The target is a DUF3558 domain-containing protein from Nocardia.

Target sequence: MRTAVGAVVVAAVVSGCGGGESGSAQPTTTTRDLEKIIVFNVCSELGDDALLEAGLDPATKRVLTDPPTGVSTWRVCNWKSLDNRYGVGSQRVDVFSTSHTLAETRVKESVTDLRDTTVGNRPGLIFREKNDPEACYVAFEAEQGMFEVAATWLSDEDNRTGDQCDLAAQYAAALEPNLPK

Starting nanobody, numbered sequentially along its chain: QVQLQESGGGLVQAGGSLRLSCAASGGTLSEYVMAWFRQAPGKAREFAAGISSSGGSTDYEDSVKGRFTISRDNAKNTMYLQMNSLKPEDTAVYYCAAAFRRGIYDPSPLSEYGYWGKGTQVTVSS

Every structure and outcome here is computed, and none rests on a binding measurement.

## Candidate 1: Y105S/D106E

In the binder's CDR3 loop, Tyr105 rests against target Trp74, His100, Glu104 and Lys108 and hydrogen-bonds to Thr105. Its neighbor Asp106 has no lasting contact. If the binder undergoes Y105S/D106E, its complex is predicted to form less readily than the starting design's, which remains the baseline. No reliable binding mode emerges. Serine probably cannot cover the ring's surface, though Glu106 may share the blame.

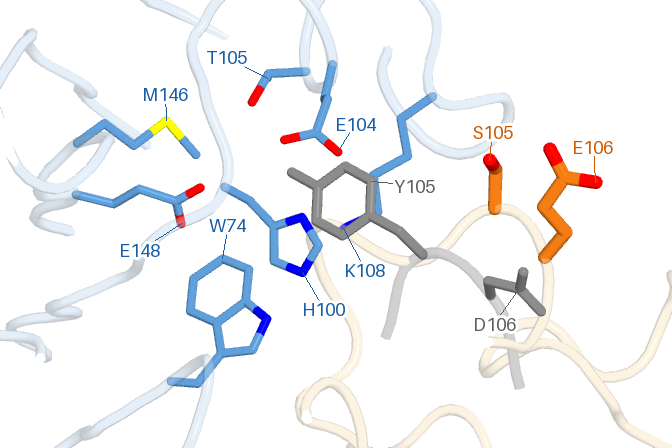
Y105S/D106E near target Trp74, His100 and Lys108, with old side chains gray, new ones orange and target residues blue. Only one of the repeated predictions is pictured each time, with dashes for its possible hydrogen bonds; the discussion ignores those that don't recur across predictions.

## Candidate 2: G103L/E112I

In CDR3, the backbone of Gly103 hydrogen-bonds to target Trp74, and Glu112 to target His100. The prediction for G103L/E112I is that it hurts binding badly, so it is dropped. The variant cannot be placed with confidence. Leucine may crowd its site, and isoleucine cannot replace a carboxylate's hydrogen bond; either could be responsible.

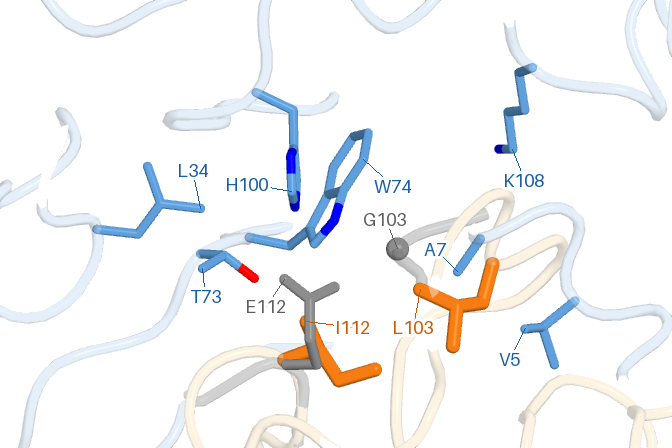
G103L/E112I laid onto the baseline's pose, near target Trp74 and His100.

## Candidate 3: G114Y

Binder Gly114, in CDR3, only grazes target Thr65 and Pro67. The G114Y variant's affinity is estimated to be lower than the baseline's, and glycine stays. The model finds no convincing complex. Glycine fits tight spaces and adopts unusual backbone angles, and the loop may need either property here.

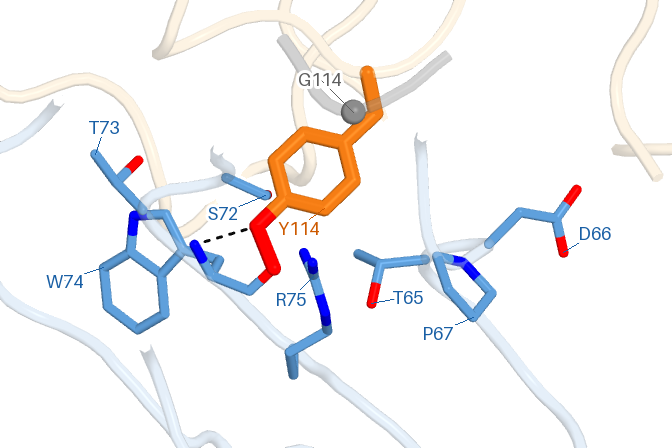
G114Y beside target Thr65 and Pro67.

## Candidate 4: F100M

Phe100 of CDR3 lies on Leu64, Val76 and Phe96, a hydrophobic patch on the target's strands. Against the target, the F100M form is predicted to perform far worse than the baseline and is rejected. Its position on the target becomes uncertain. Methionine is also hydrophobic, so the patch seems to want a flat, rigid ring in particular.

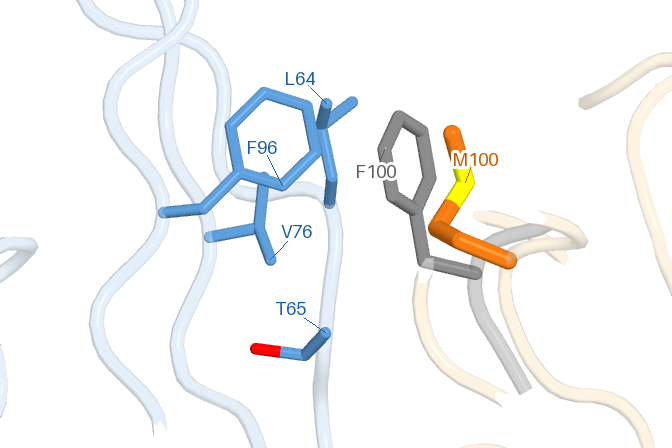
F100M with target Leu64, Val76 and Phe96.

## Candidate 5: G103A

Binder Gly103 meets target Trp74 through a backbone hydrogen bond alone. With G103A, the binder is expected to bind much more tightly, and this becomes the baseline. The binder shifts, and Ala103 keeps the bond while also packing against Trp74. Its methyl group likely fills a small gap and may steady the loop. Leucine in candidate 2 may have been too large, although it was not tried alone.

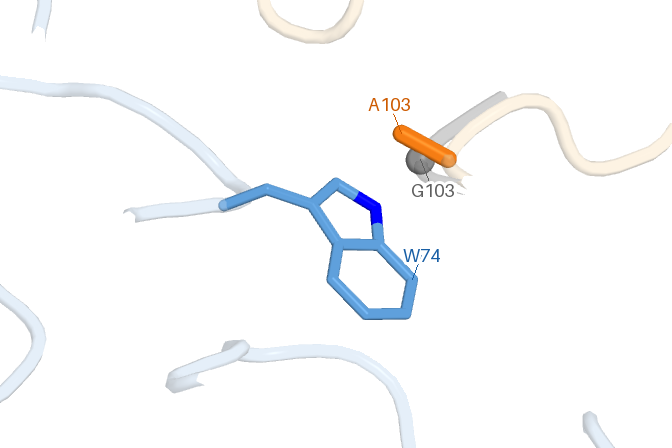
G103A next to target Trp74.

## Candidate 6: G114E

In the new baseline, binder Gly114 just brushes target Pro67. If the binder undergoes G114E, its complex is predicted to form far less readily, and the mutation is discarded. No dependable placement is found. A charged side chain has now fared poorly alongside an aromatic one, suggesting a problem of space or backbone shape.

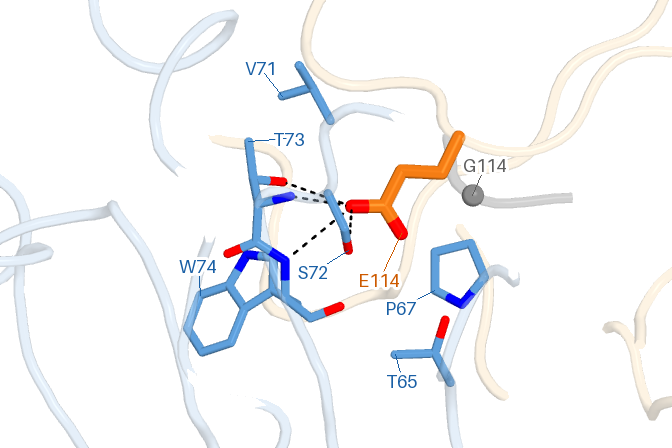
G114E near target Thr65, Pro67 and Ser72.

## Candidate 7: Y105R/Y115F

Binder Tyr105 still covers the site around target Trp74 and His100. Tyr115, also in CDR3, leans on target Pro67 and hydrogen-bonds to the Asp66 backbone. Y105R/Y115F is predicted to hurt binding severely and is not kept.

Arg105 finds no stable partner, while Phe115, lacking a hydroxyl, loses the hydrogen bond and rests on target Thr65. The binder moves, and its Ala103 lets go of Trp74. Two anchors appear to be weakened at once, so their separate costs are unknown.

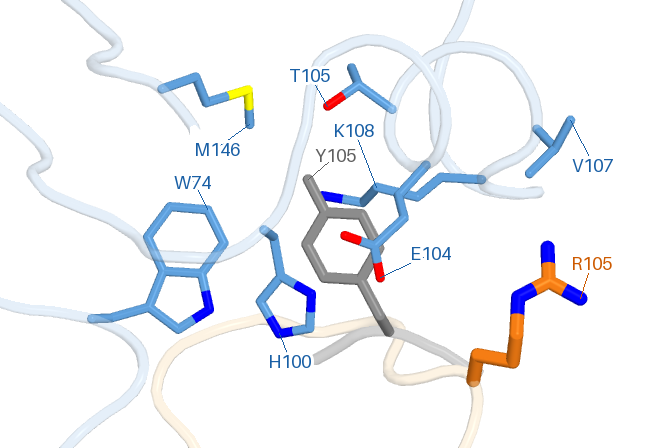
Y105R among target Trp74, His100, Glu104 and Lys108.

## Candidate 8: L110V/G114S

Both CDR3 residues make only glancing contact, Leu110 with target Glu35 and Gly114 with target Pro67. The L110V/G114S variant's affinity is estimated to be lower than the baseline's, which stands.

Val110 remains marginal, while Ser114 packs against Pro67 and hydrogen-bonds to target Ser72. However, the binder shifts: its Phe100 leaves target Thr65, and its Glu112 loses a hydrogen bond to Thr73 and packing on His100. The new contacts apparently fail to repay those losses.

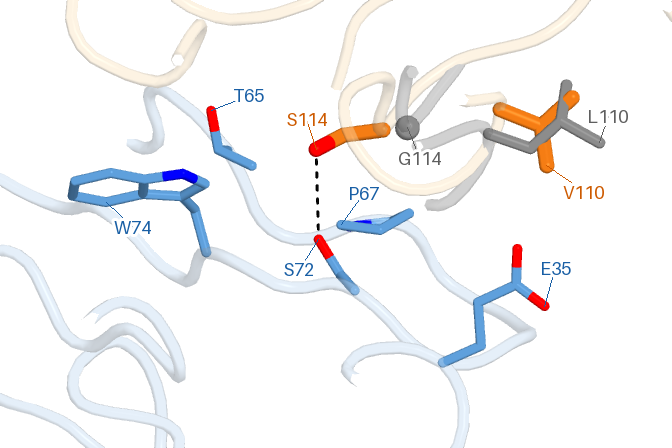
L110V/G114S with target Glu35, Pro67 and Ser72.

## Candidate 9: Y105W/P109D

Binder Tyr105 contacts target Trp74, His100, Glu104, Thr105 and Lys108, and Pro109 of CDR3 sits against target Leu34. Against the target, the Y105W/P109D form is predicted to perform better than the baseline, and both mutations are carried forward.

Trp105 gives up the hydrogen bond to Thr105 but packs against all five residues and reaches Met146. Asp109 hardly meets Leu34. As the binder resettles, its Arg102 leaves the like-charged target Lys108 and forms salt bridges with Asp94 and Asp132, while its Ala103 reaches Phe96. The broader ring and better charge pairing plausibly help, but neither mutation can be credited alone.

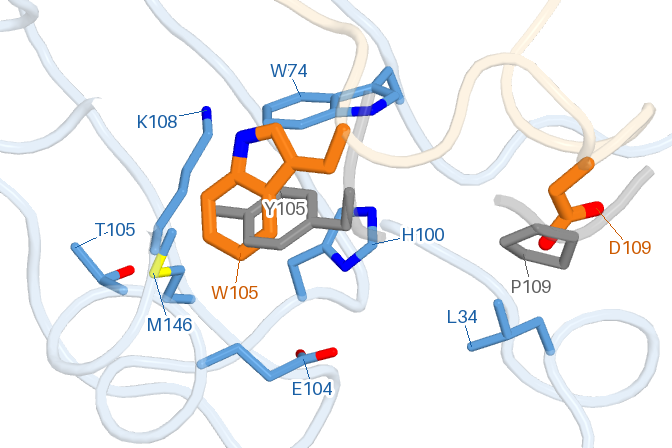
Y105W/P109D with target Leu34, Trp74, His100 and Met146.

## Candidate 10: R102Y

Besides its salt bridges to target Asp94 and Asp132, Arg102 of CDR3 lies against Phe96 and Tyr137 and hydrogen-bonds to Thr152. R102Y is predicted to harm binding greatly, so arginine stays. Tyr102 touches Phe96 and Asp132 but forms no salt bridges, and in the altered pose binder Arg101 loses its own to Asp132. This acidic site most likely needs a positive charge.

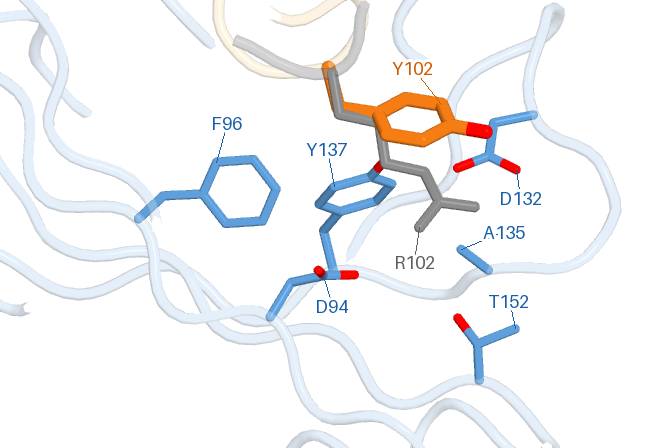
R102Y among target Asp94, Phe96, Asp132 and Tyr137.

## Candidate 11: G114L

Binder Gly114 now skims target Thr65, Pro67 and Ser72. The G114L variant's affinity is estimated to be far below the baseline's, and it is set aside. No trustworthy complex results. With aromatic, acidic and aliphatic replacements all unfavorable, and serine unhelpful in a pair, the absence of a side chain seems to be what matters.

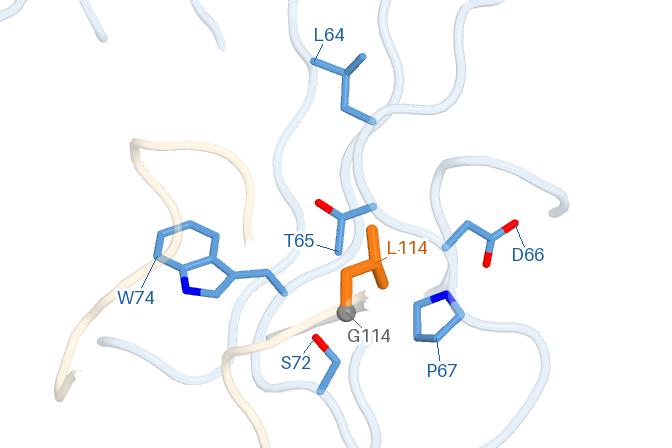
G114L laid onto the baseline's pose, near target Thr65, Pro67 and Ser72.

## Candidate 12: F100Y

Binder Phe100 covers target Leu64, Val76 and Phe96 and also reaches Asp94. Against the target, the F100Y form is predicted to perform far better, and it becomes the baseline.

Tyr100 retains this packing and adds a hydrogen bond to Asp94. Elsewhere, binder Gln1 and Tyr32 gain packing on target Asp66 and Leu64, respectively, although binder Ser111 and Glu112 each lose a hydrogen bond to Thr73. Tyrosine probably suits a hydrophobic patch with an acidic rim, keeping the ring that methionine lacked and offering the carboxylate a donor.

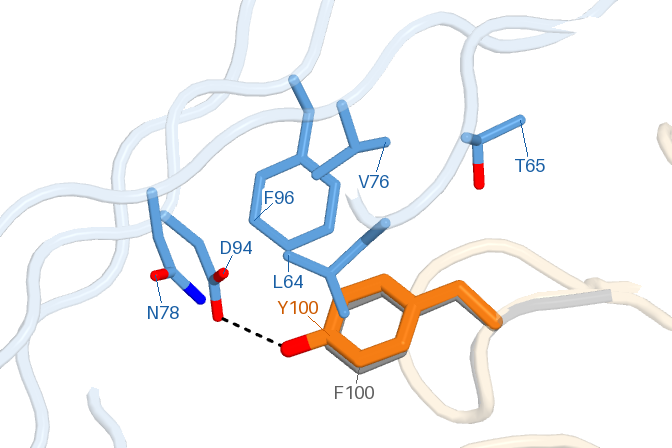
F100Y with target Leu64, Val76, Asp94 and Phe96.

## Candidate 13: Y115L

Binder Tyr115 rests on target Leu64 and Thr65 and hydrogen-bonds to the Asp66 backbone. With Y115L, the binder is expected to bind much less tightly, and tyrosine is retained. Leu115 keeps only Thr65. The binder shifts, and its Arg102 loses both salt bridges, though its Arg101 picks up target Asp94. Phenylalanine in candidate 7 also lost the Asp66 bond, suggesting that the hydroxyl helps align the binder.

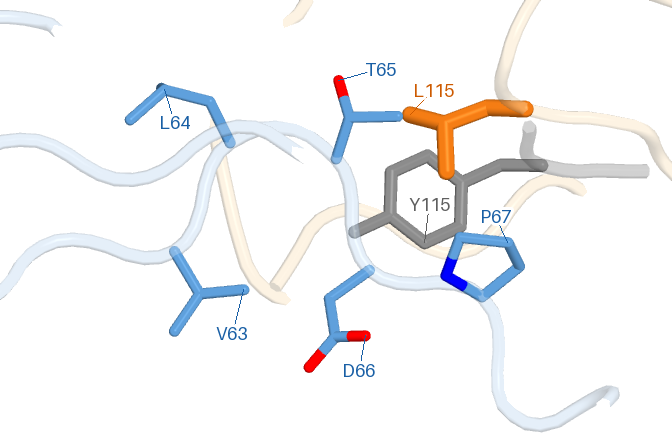
Y115L beside target Leu64, Thr65 and Asp66.

## Candidate 14: Y100F/R102M

Binder Tyr100 hydrogen-bonds to target Asp94 from the hydrophobic patch, while Arg102 pairs with Asp94 and Asp132. If the binder undergoes Y100F/R102M, its complex is predicted to form far less readily, so neither mutation is adopted. No clear binding mode survives, probably because both polar links to Asp94 are removed. Candidate 9 held its place with Phe100 and differs only at position 102, which again points to the arginine's importance.

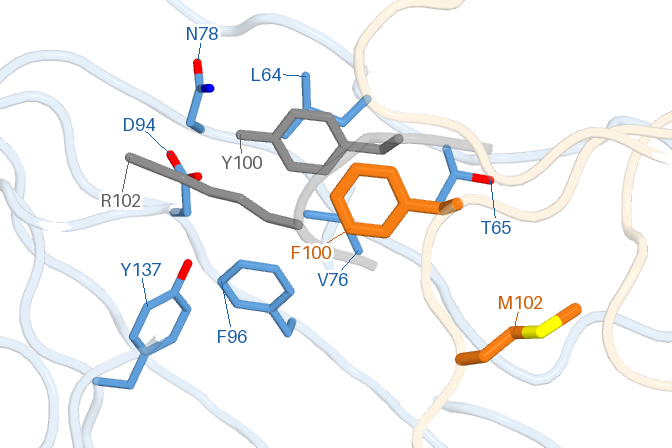
Y100F/R102M with target Leu64, Asp94, Phe96 and Tyr137.

## Candidate 15: E112S

Binder Glu112 hydrogen-bonds to target Trp74 and His100. E112S is predicted to hurt binding substantially and is rejected. Ser112 only grazes Thr73 and Trp74, while binder Tyr100 loses packing on target Asp94 and binder Arg102 its bond to Thr152. Serine is polar but seemingly too short to stand in for glutamate.

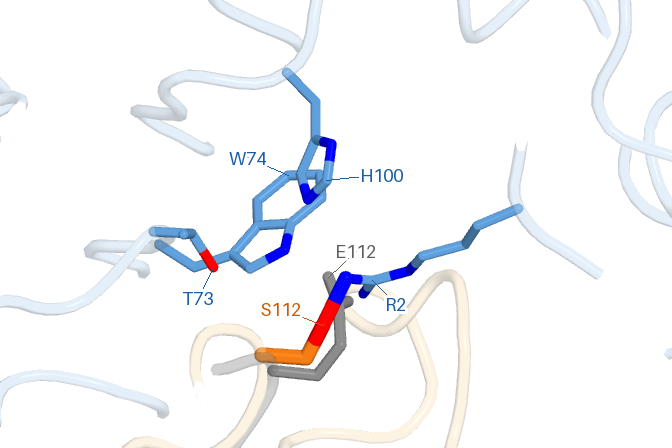
E112S near target Thr73, Trp74 and His100.

## What the target wants

The best design is candidate 12, which carries F100Y/G103A/Y105W/P109D. It has a confidently modelled interface and is predicted to bind far better than the start.

Final sequence: QVQLQESGGGLVQAGGSLRLSCAASGGTLSEYVMAWFRQAPGKAREFAAGISSSGGSTDYEDSVKGRFTISRDNAKNTMYLQMNSLKPEDTAVYYCAAAYRRAIWDPSDLSEYGYWGKGTQVTVSS

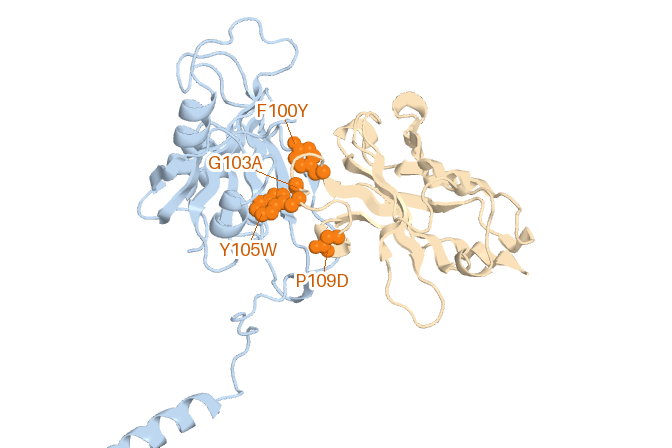
The final complex, with the target pale blue, the binder pale orange and side chains that differ from the start as orange spheres.

The predictions favor an interface carried by CDR3. At binder position 100 they favor tyrosine, whose ring covers target Leu64, Val76 and Phe96 while its hydroxyl reaches Asp94. Position 102 calls for arginine, facing target Asp94 and Asp132, and position 103 for a small alanine against Trp74. A large aromatic suits position 105, beside target His100 and Met146, though tryptophan was only tried together with Asp109. Binder Glu112 supplies hydrogen bonds to target Trp74 and His100, and binder Tyr115 one to the Asp66 backbone.

The predictions argue against removing the rings at binder positions 100, 105 or 115, neutralizing Arg102, shortening Glu112 or replacing Gly114, however little that glycine seems to touch.